# Antibody variants against a glutaredoxin-like domain

An arginine projects from a helix into a largely acidic site on the target, a glutaredoxin-like domain (DUF836). The structures and outcomes described here all come from computation, with no experiment behind them.

Target sequence: MNPGPLRLRLYGRIYCSLCTEMREQLDALSHQRGFQVDFIDIDDDDDLEDRYGELVPVLTDLHDREICHYHLDLSALDMFLSVQA

Starting antibody Fv: VH: EVQLQESGPSLVKPSQTLSLTCSVTGDSASRGARSWIRKFPGNKLEYMGYIRRDGITFYHPSLKSRISITRDTSKNQYYLQLNSVTTEDTATYYCARHSGSYWGQGTSVTVSS VL: DIVLTQSPATLSVTPGDSVSLSCRASQSVIDGLHWYQQKSHESPRLLIKYASTLISGIPSRFSGSGSGTDFTLSINSVETEDFGMYFCQQNFRWPVTFGGGTKLEIK

Co-folded model of the target and the binder:
């Protein structure tokens, strides 16, 4: 019995070209690299807007530890993935 | 209990400005992004635009020259203004949270001579 | 703009039937696809967000699936209160767009 794929969070907005770009890049990698991304629209939550409003898109783990922001950092992503057992 | 309620005229003449109010209870109108959506005769829905918590607005490209969404936090209200209306603007207008989690009951607006 | 095409336009069923409603996007929206129900004289009600996440309070007979361009809303054992309009909405790329709707009606 396998647990589900490793889950990541992507904080962003729908009217945000950098956010859309990172979503597409992550989607292209997700199956092969074995992860799933949960998109979170920060415009729906005042606390998230306060935290991430000037940083989006922000890719994090499930404990909201940042992997990268603005642009996908493949080295950071691969390092995070290699540490997960 | 969060409630949204649209109010405004039900009949507007062509070339006039349509002005609608969304009154918010059980939540702050300054919390989260706030939207206006309309449903045309024939069940076609259009997402007209939204206002972010910080006041920045985004409008449907087809409406950009004649739409304004604003907010008054002291009254816990936000507003739609649509200039230069035509009969094509006849619709039921809804206010909603951007997330889609809460919608008003809708207000029917007819644009007719 | 991303065009969402819903099919069928009308689906006539008997309570107890299981049904699937289709939404097809003109370009990939990844999982940025939501489902709404709208009954006569009511406001739209959000059922499913991000393709498959059931909204709290929505009966478990509703489920969503799909990714990219092809999405399905499934209703397992339709109940009488389920009749009405169903709309898909993409919330991936501005402007936000809706499908034309599927009417679920009693046979």
């Amino acid at each position: 019995m396998n647990p589900g794929p490793l889950r990541l969070r992507l904080y962003g907005r729908i009217y945000c070209s950098l956010c859309t770009e990172m979503r597409e890049q992550l989607d292209a990698l997700s199956h092969q690299r074995g992860f799933q991304v949960d998109f979170i629209d920060i415009d729906d939550d005042d606390d998230l807007e306060d935290r991430y409003g000037e940083l989006v898109p922000v890719l994090t783990d499930l404990h909201d530890r940042e992997i990268c922001h603005y642009h996908l950092d493949l080295s950071a992503l691969d390092m995070f993935l290699s540490v997960q057992a | 209990e969060v409630q949204l309620q649209e109010s405004g005229p039900s009949l507007v003449k062509p070339s006039q400005t349509l002005s609608l109010t969304c009154s918010v209870t059980g939540d702050s109108a300054s919390r989260g992004a706030r939207s206006w959506i309309r449903k045309f005769p024939g069940n076609k829905l259009e997402y007209m635009g939204y206002i972010r918590r910080d006041g920045i607005t985004f409008y449907h490209p087809s409406l950009k020259s004649r739409i304004s969404i604003t907010r008054d936090t002291s009254k816990n209200q936000y507003y739609l203004q649509l200039n230069s209306v035509t009969t094509e603007d006849t619709a039921t207008y809804y206010c909603a949270r951007h997330s889609g989690s809460y919608w008003g009951q809708g207000t029917s607006v007819t644009v007719s001579s | 703009d991303i065009v969402l095409t819903q099919s069928p336009a009308t689906l006539s069923v008997t309570p107890g039937d299981s049904v699937s409603l289709s939404c097809r996007a003109s370009q990939s929206v990844i999982d940025g696809l939501h489902w709404y129900q709208q009954k006569s004289h009511e406001s739209p009600r959000l059922l499913i967000k991000y393709a498959s996440t059931l909204i709290s309070g929505i009966p478990s007979r509703f489920s969503g699936s799909g990714s990219g361009t092809d999405f399905t809303l499934s209703i397992n054992s339709v109940e009488t209160e389920d009749f009405g309009m169903y709309f898909c909405q993409q919330n991936f790329r501005w402007p936000v767009t809706f499908g034309g709707g599927t009417k679920l009606e009693i046979k």

Numbering is sequential along each chain. The light chain faces that arginine, target R23, and its neighbours T20 and E24. The heavy chain meets target D41, D43, D44, D46, E49 and D50, with the target loop carrying I14 and Y15 shared between the chains. Each variant is compared with the working design, initially the starting Fv.

## 1. Heavy-chain S30T; light-chain D31N, F92I

S30 in CDR-H1 grazes target D46, D31 in CDR-L1 pairs with target R23, and F92 in CDR-L3 rests on target T20, R23 and E24. The variant is predicted to be tolerated, leaving the working design unchanged. T30 makes no lasting contact, while N31 and I92 reach target F39, perhaps offsetting the lost salt bridge.

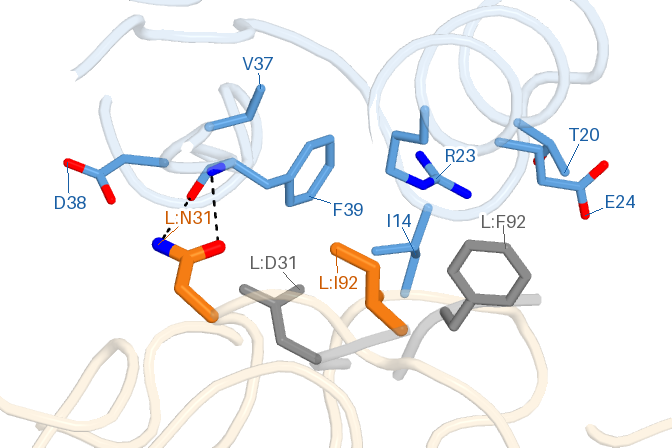
Light-chain F92I and D31N near target R23 and F39, with old side chains gray, new ones orange and target residues blue. Each close-up shows one of several predicted models, with close polar atoms joined by dashes; the text goes by what most predictions agree on, which may be fewer bonds.

## 2. Heavy-chain Y50K; light-chain Y50Q, F92L

The CDR-H2 tyrosine hydrogen-bonds to target D43, the CDR-L2 tyrosine lies against target F39, and F92 covers the R23 helix. These mutations are predicted to be tolerated and are not kept. K50 forms a salt bridge with D43, Q50 hydrogen-bonds to R23, and L92 retains T20 and R23. None of the aromatic rings seems indispensable.

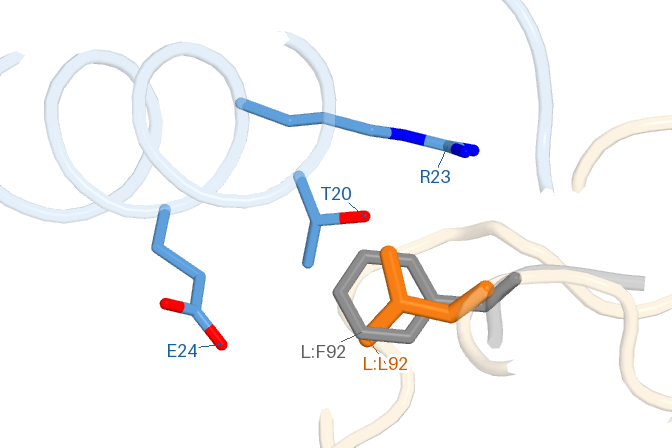
Light-chain F92L beside target T20, R23 and E24.

## 3. Heavy-chain G32H; light-chain I30Q, G32Y

Heavy-chain G32 bonds through its backbone to target D46. In CDR-L1, I30 leans on target R23, E24 and D27, and G32 skims R23. The combination is predicted to be severely damaging. No reliable complex emerges, so crowding from rings replacing glycines is only a guess.

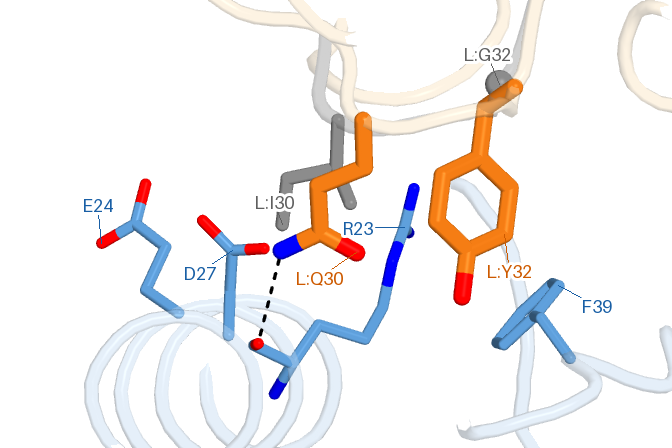
Light-chain I30Q and G32Y with target R23, E24, D27 and F39.

## 4. Heavy-chain H98R; light-chain V96R

H98 in CDR-H3 touches target I14 and hydrogen-bonds to target D41, while V96 in CDR-L3 just reaches I14. The pair is predicted to be damaging. R98 shifts to target D44, and R96 takes over D41 with a salt bridge. The charges suit this surface, but two long arginines may fit poorly beside a hydrophobic residue.

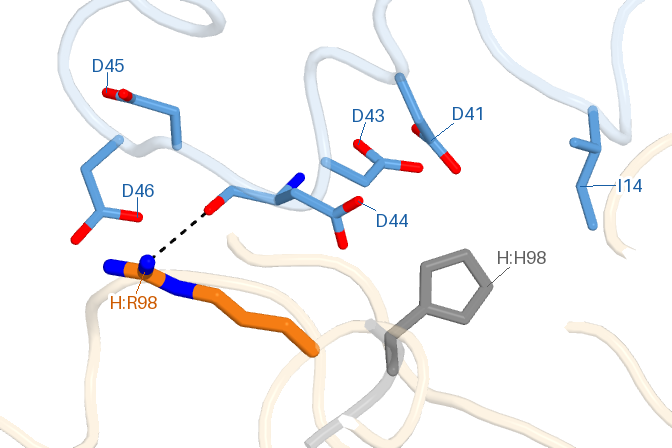
Heavy-chain H98R among target I14, D41, D43 and D44.

## 5. Heavy-chain H98R; light-chain D31P, R93K

H98 contacts target I14 and D41, D31 pairs with target R23, and R93 in CDR-L3 pairs with target E24. This variant is predicted to be strongly damaging. R98 forms a salt bridge with D41, but P31 and K93 lose theirs, and light-chain I30 leaves R23. Proline may distort CDR-L1, although H98R is also shared with the previous setback.

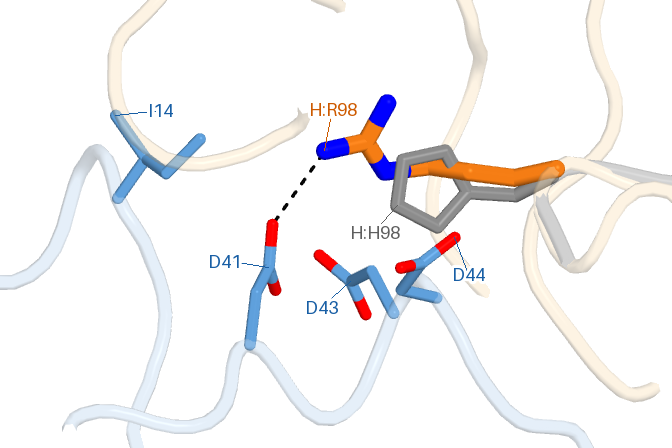
Heavy-chain H98R near target D41 and D43, with the old binder laid onto the new pose.

## 6. Heavy-chain G32R, S99Q; light-chain R93K

G32 and, in CDR-H3, S99 make backbone hydrogen bonds to target D46 and D44 respectively, while R93 pairs with target E24. The set is predicted to be tolerated, and the working design stands. R32 and K93 only brush the target. Q99 keeps the D44 bond and reaches target D41, possibly compensating.

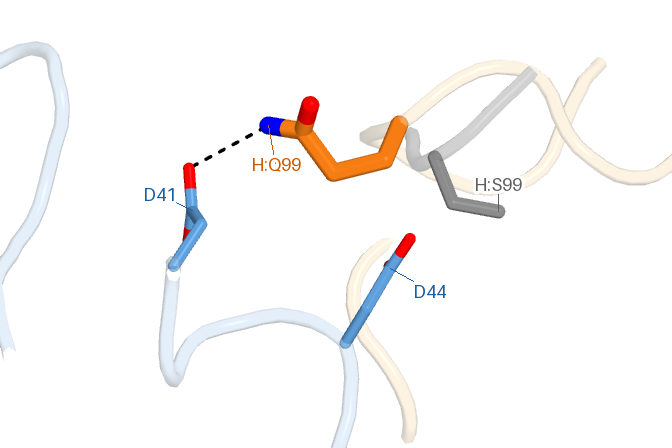
Heavy-chain S99Q with target D41 and D44.

## 7. Heavy-chain G32I, R52S; light-chain R93G

G32 bonds to target D46 and R93 to target E24. R52 in CDR-H2 lies against target D43 and pairs with E49, despite the target's like-charged R13 nearby. Together the mutations are predicted to be heavily damaging. I32 and S52 scarcely reach the target, and G93 has no stable contact. Removing two arginines from an acidic interface is a plausible cause.

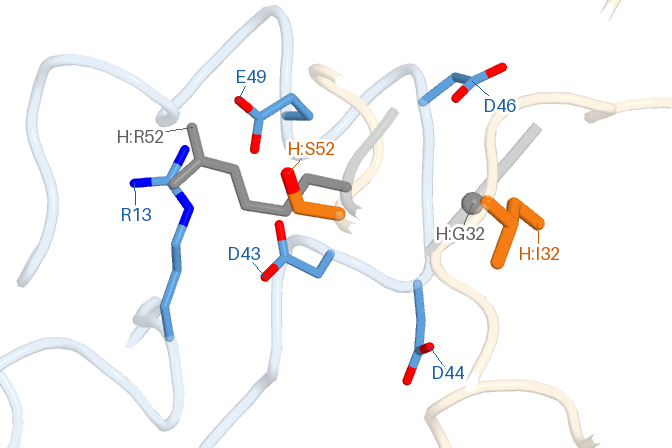
Heavy-chain R52S and G32I near target R13, D43, D46 and E49.

## 8. Heavy-chain R53H; light-chain I30N, F92E

R53 in CDR-H2 forms salt bridges with target D46 and D50, while I30 and F92 cover the R23 helix. The change is predicted to be very damaging. The model finds no convincing placement. Histidine offers less charge and reach than arginine, and glutamate might be repelled by target E24, but neither effect is isolated.

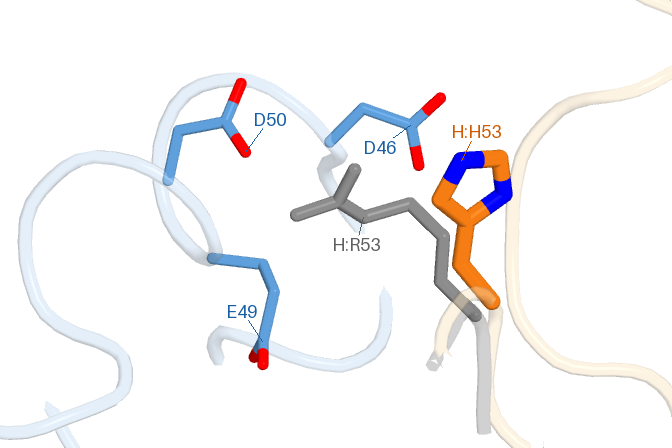
Heavy-chain R53H by target D46, E49 and D50, with the variant laid onto the earlier design's pose.

## 9. Heavy-chain S30T, G32L; light-chain F92L

S30 grazes target D46, G32 bonds to it, and F92 spans target T20, R23 and E24. The variant is predicted to be tolerated and is set aside. L32 loses the D46 bond, but T30 supplies one, and L92 stays on R23. As with arginine earlier, a large residue can evidently fit at heavy-chain 32.

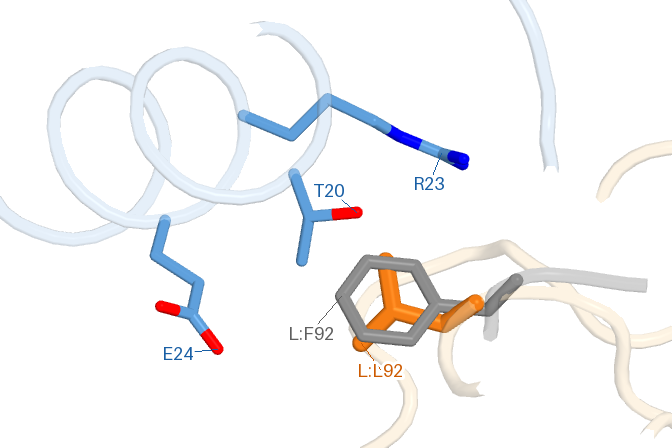
Light-chain F92L against target T20, R23 and E24.

## 10. Heavy-chain G32Y; light-chain Y50W, F92Y

G32 bonds to target D46, Y50 rests on target F39, and F92 lies along the R23 helix. This trio is predicted to be severely damaging. Without a trustworthy pose, contacts cannot explain it. All three residues grow, and both variants with a ring at heavy-chain 32 fare badly, which suggests crowding.

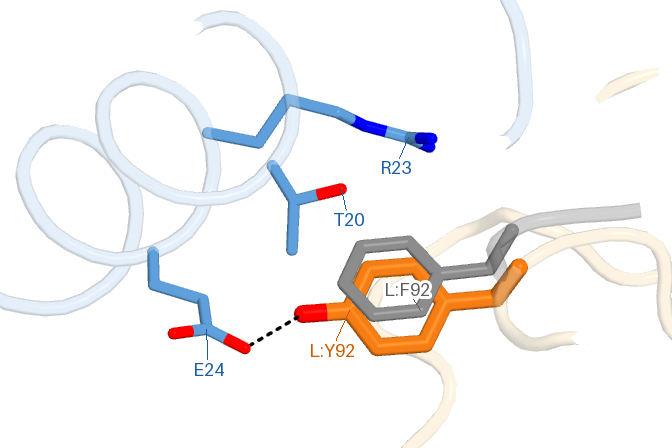
Light-chain F92Y with target T20, R23 and E24.

## 11. Light-chain G32S, R93K

G32 in CDR-L1 skims target R23, and R93 pairs with target E24. The pair is predicted to be advantageous and becomes the working design. S32 hydrogen-bonds to R23, while K93 retains E24 and settles against target T20. Since R93K also appears in variants that bring no gain, the small hydroxyl side chain is the likelier contributor, though it is never tested alone.

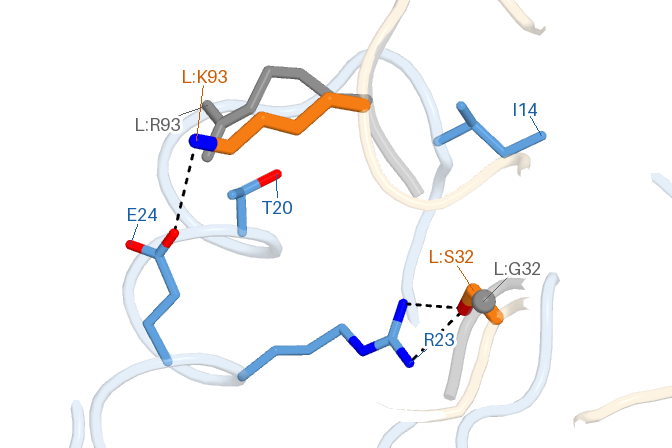
Light-chain R93K and G32S beside target T20, R23 and E24.

## 12. Heavy-chain R52N, S99N; light-chain N91G

R52 now lies against target R13 and D43, S99 hydrogen-bonds to target D44, and N91 in CDR-L3 touches target I14. These mutations are predicted to be damaging. N52 and G91 keep only glancing contacts, N99 loses the hydrogen bonds, and heavy-chain H98 leaves I14. Thinner packing probably contributes, and both variants that shorten R52 fall behind.

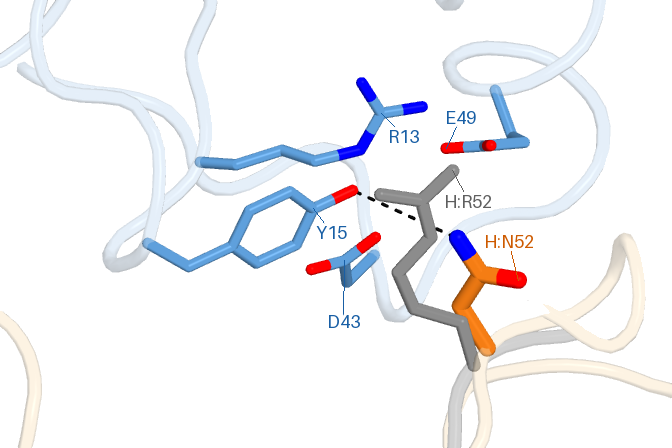
Heavy-chain R52N near target R13, Y15, D43 and E49.

## 13. Heavy-chain A29V, F58Y, S101D

F58 in CDR-H2 rests on target Y15, whereas A29 in CDR-H1 and S101 in CDR-H3 make no persistent contact. The variant is predicted to be advantageous, and all three mutations are carried forward. Y58 stays on Y15, V29 and D101 remain off the target, and heavy-chain R53 gains a salt bridge with target E49. A subtle loop adjustment is possible, but the contacts single out no mutation.

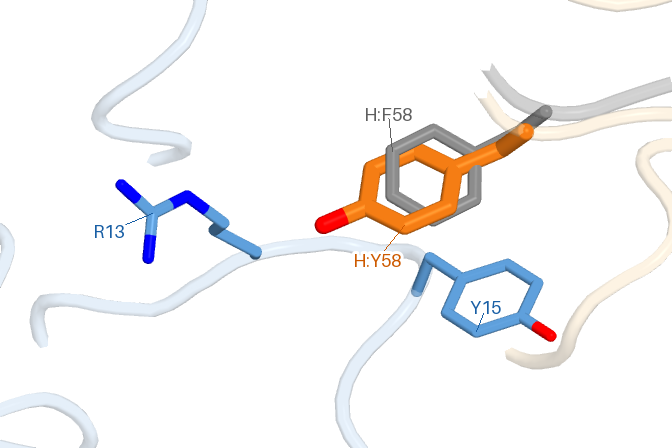
Heavy-chain F58Y with target R13 and Y15.

## 14. Heavy-chain Y50S, T57A; light-chain N91T

Y50 touches target I14 and hydrogen-bonds to target D43, T57 in CDR-H2 has no regular target contact, and N91 meets I14. This combination is predicted to be advantageous and becomes the working design. T91 stays on I14, which its methyl group may suit. S50 and A57 make no lasting contact, and heavy-chain R52 lets go of target D43 and E49, so the contacts do not explain the gain.

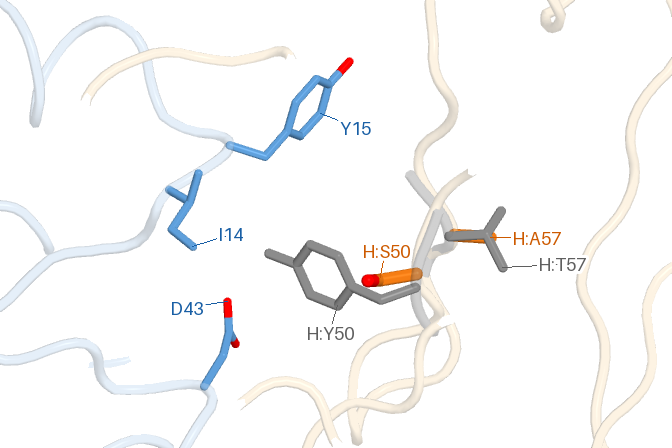
Heavy-chain Y50S and T57A near target I14, Y15 and D43.

## 15. Heavy-chain Y58I; light-chain K49M

Y58 lies against target Y15, and the framework residue K49 forms a salt bridge with target D44. The pair is predicted to be damaging. I58 still touches Y15, but M49 loses D44, and light-chain T91 leaves target I14. Either the lost charge or the lost ring could be responsible.

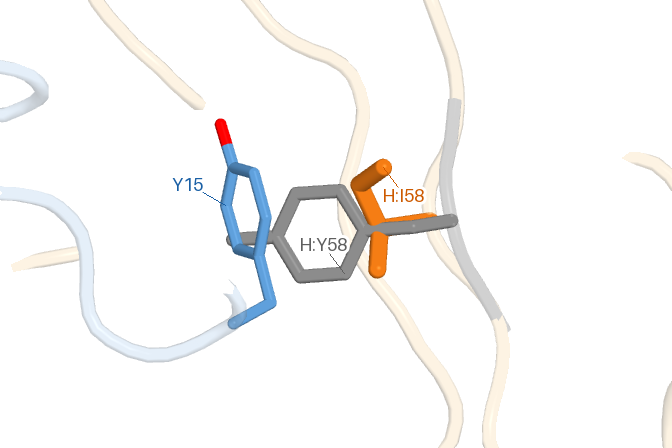
Heavy-chain Y58I beside target Y15.

## What this target wants

The best design is variant 14, predicted to be far better than the start, with a confidently modelled interface. It carries heavy-chain A29V, Y50S, T57A, F58Y and S101D, and light-chain G32S, N91T and R93K.

Final sequence: VH: EVQLQESGPSLVKPSQTLSLTCSVTGDSVSRGARSWIRKFPGNKLEYMGSIRRDGIAYYHPSLKSRISITRDTSKNQYYLQLNSVTTEDTATYYCARHSGDYWGQGTSVTVSS VL: DIVLTQSPATLSVTPGDSVSLSCRASQSVIDSLHWYQQKSHESPRLLIKYASTLISGIPSRFSGSGSGTDFTLSINSVETEDFGMYFCQQTFKWPVTFGGGTKLEIK

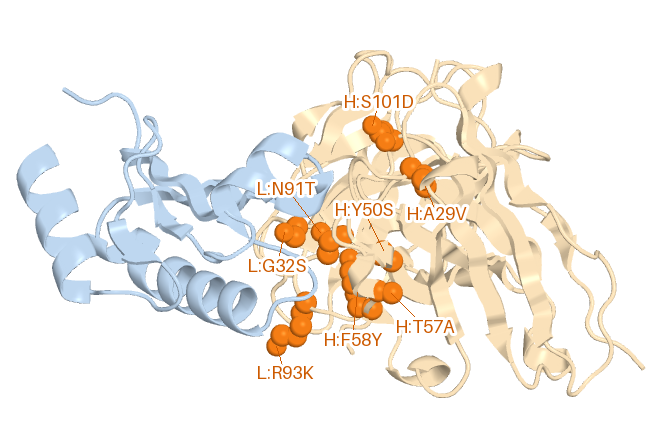
The final complex, target pale blue and binder pale orange, with side chains that differ from the start as orange spheres.

The predictions favor basic residues facing the target's acids: heavy-chain R31 at D46, heavy-chain R53 at E49 and D50, light-chain K49 at D44, and light-chain K93 at E24. Around target R23, they favor a small hydroxyl at light-chain 32, with D31 alongside and hydrophobic residues at 30 and 92. Target I14 takes compact neighbours, heavy-chain H98 and light-chain T91 and V96, while target Y15 takes aromatics, heavy-chain Y58 and light-chain W94. The heavy-chain backbone at 32 and 33 bonds to target D46 and D43, and heavy-chain 50 need not be large.

The predictions discourage arginine at heavy-chain 98, shortening heavy-chain R52, rings at position 32 of either chain, and polar replacements for light-chain I30. These mutations always come with others, so each warning is an inference.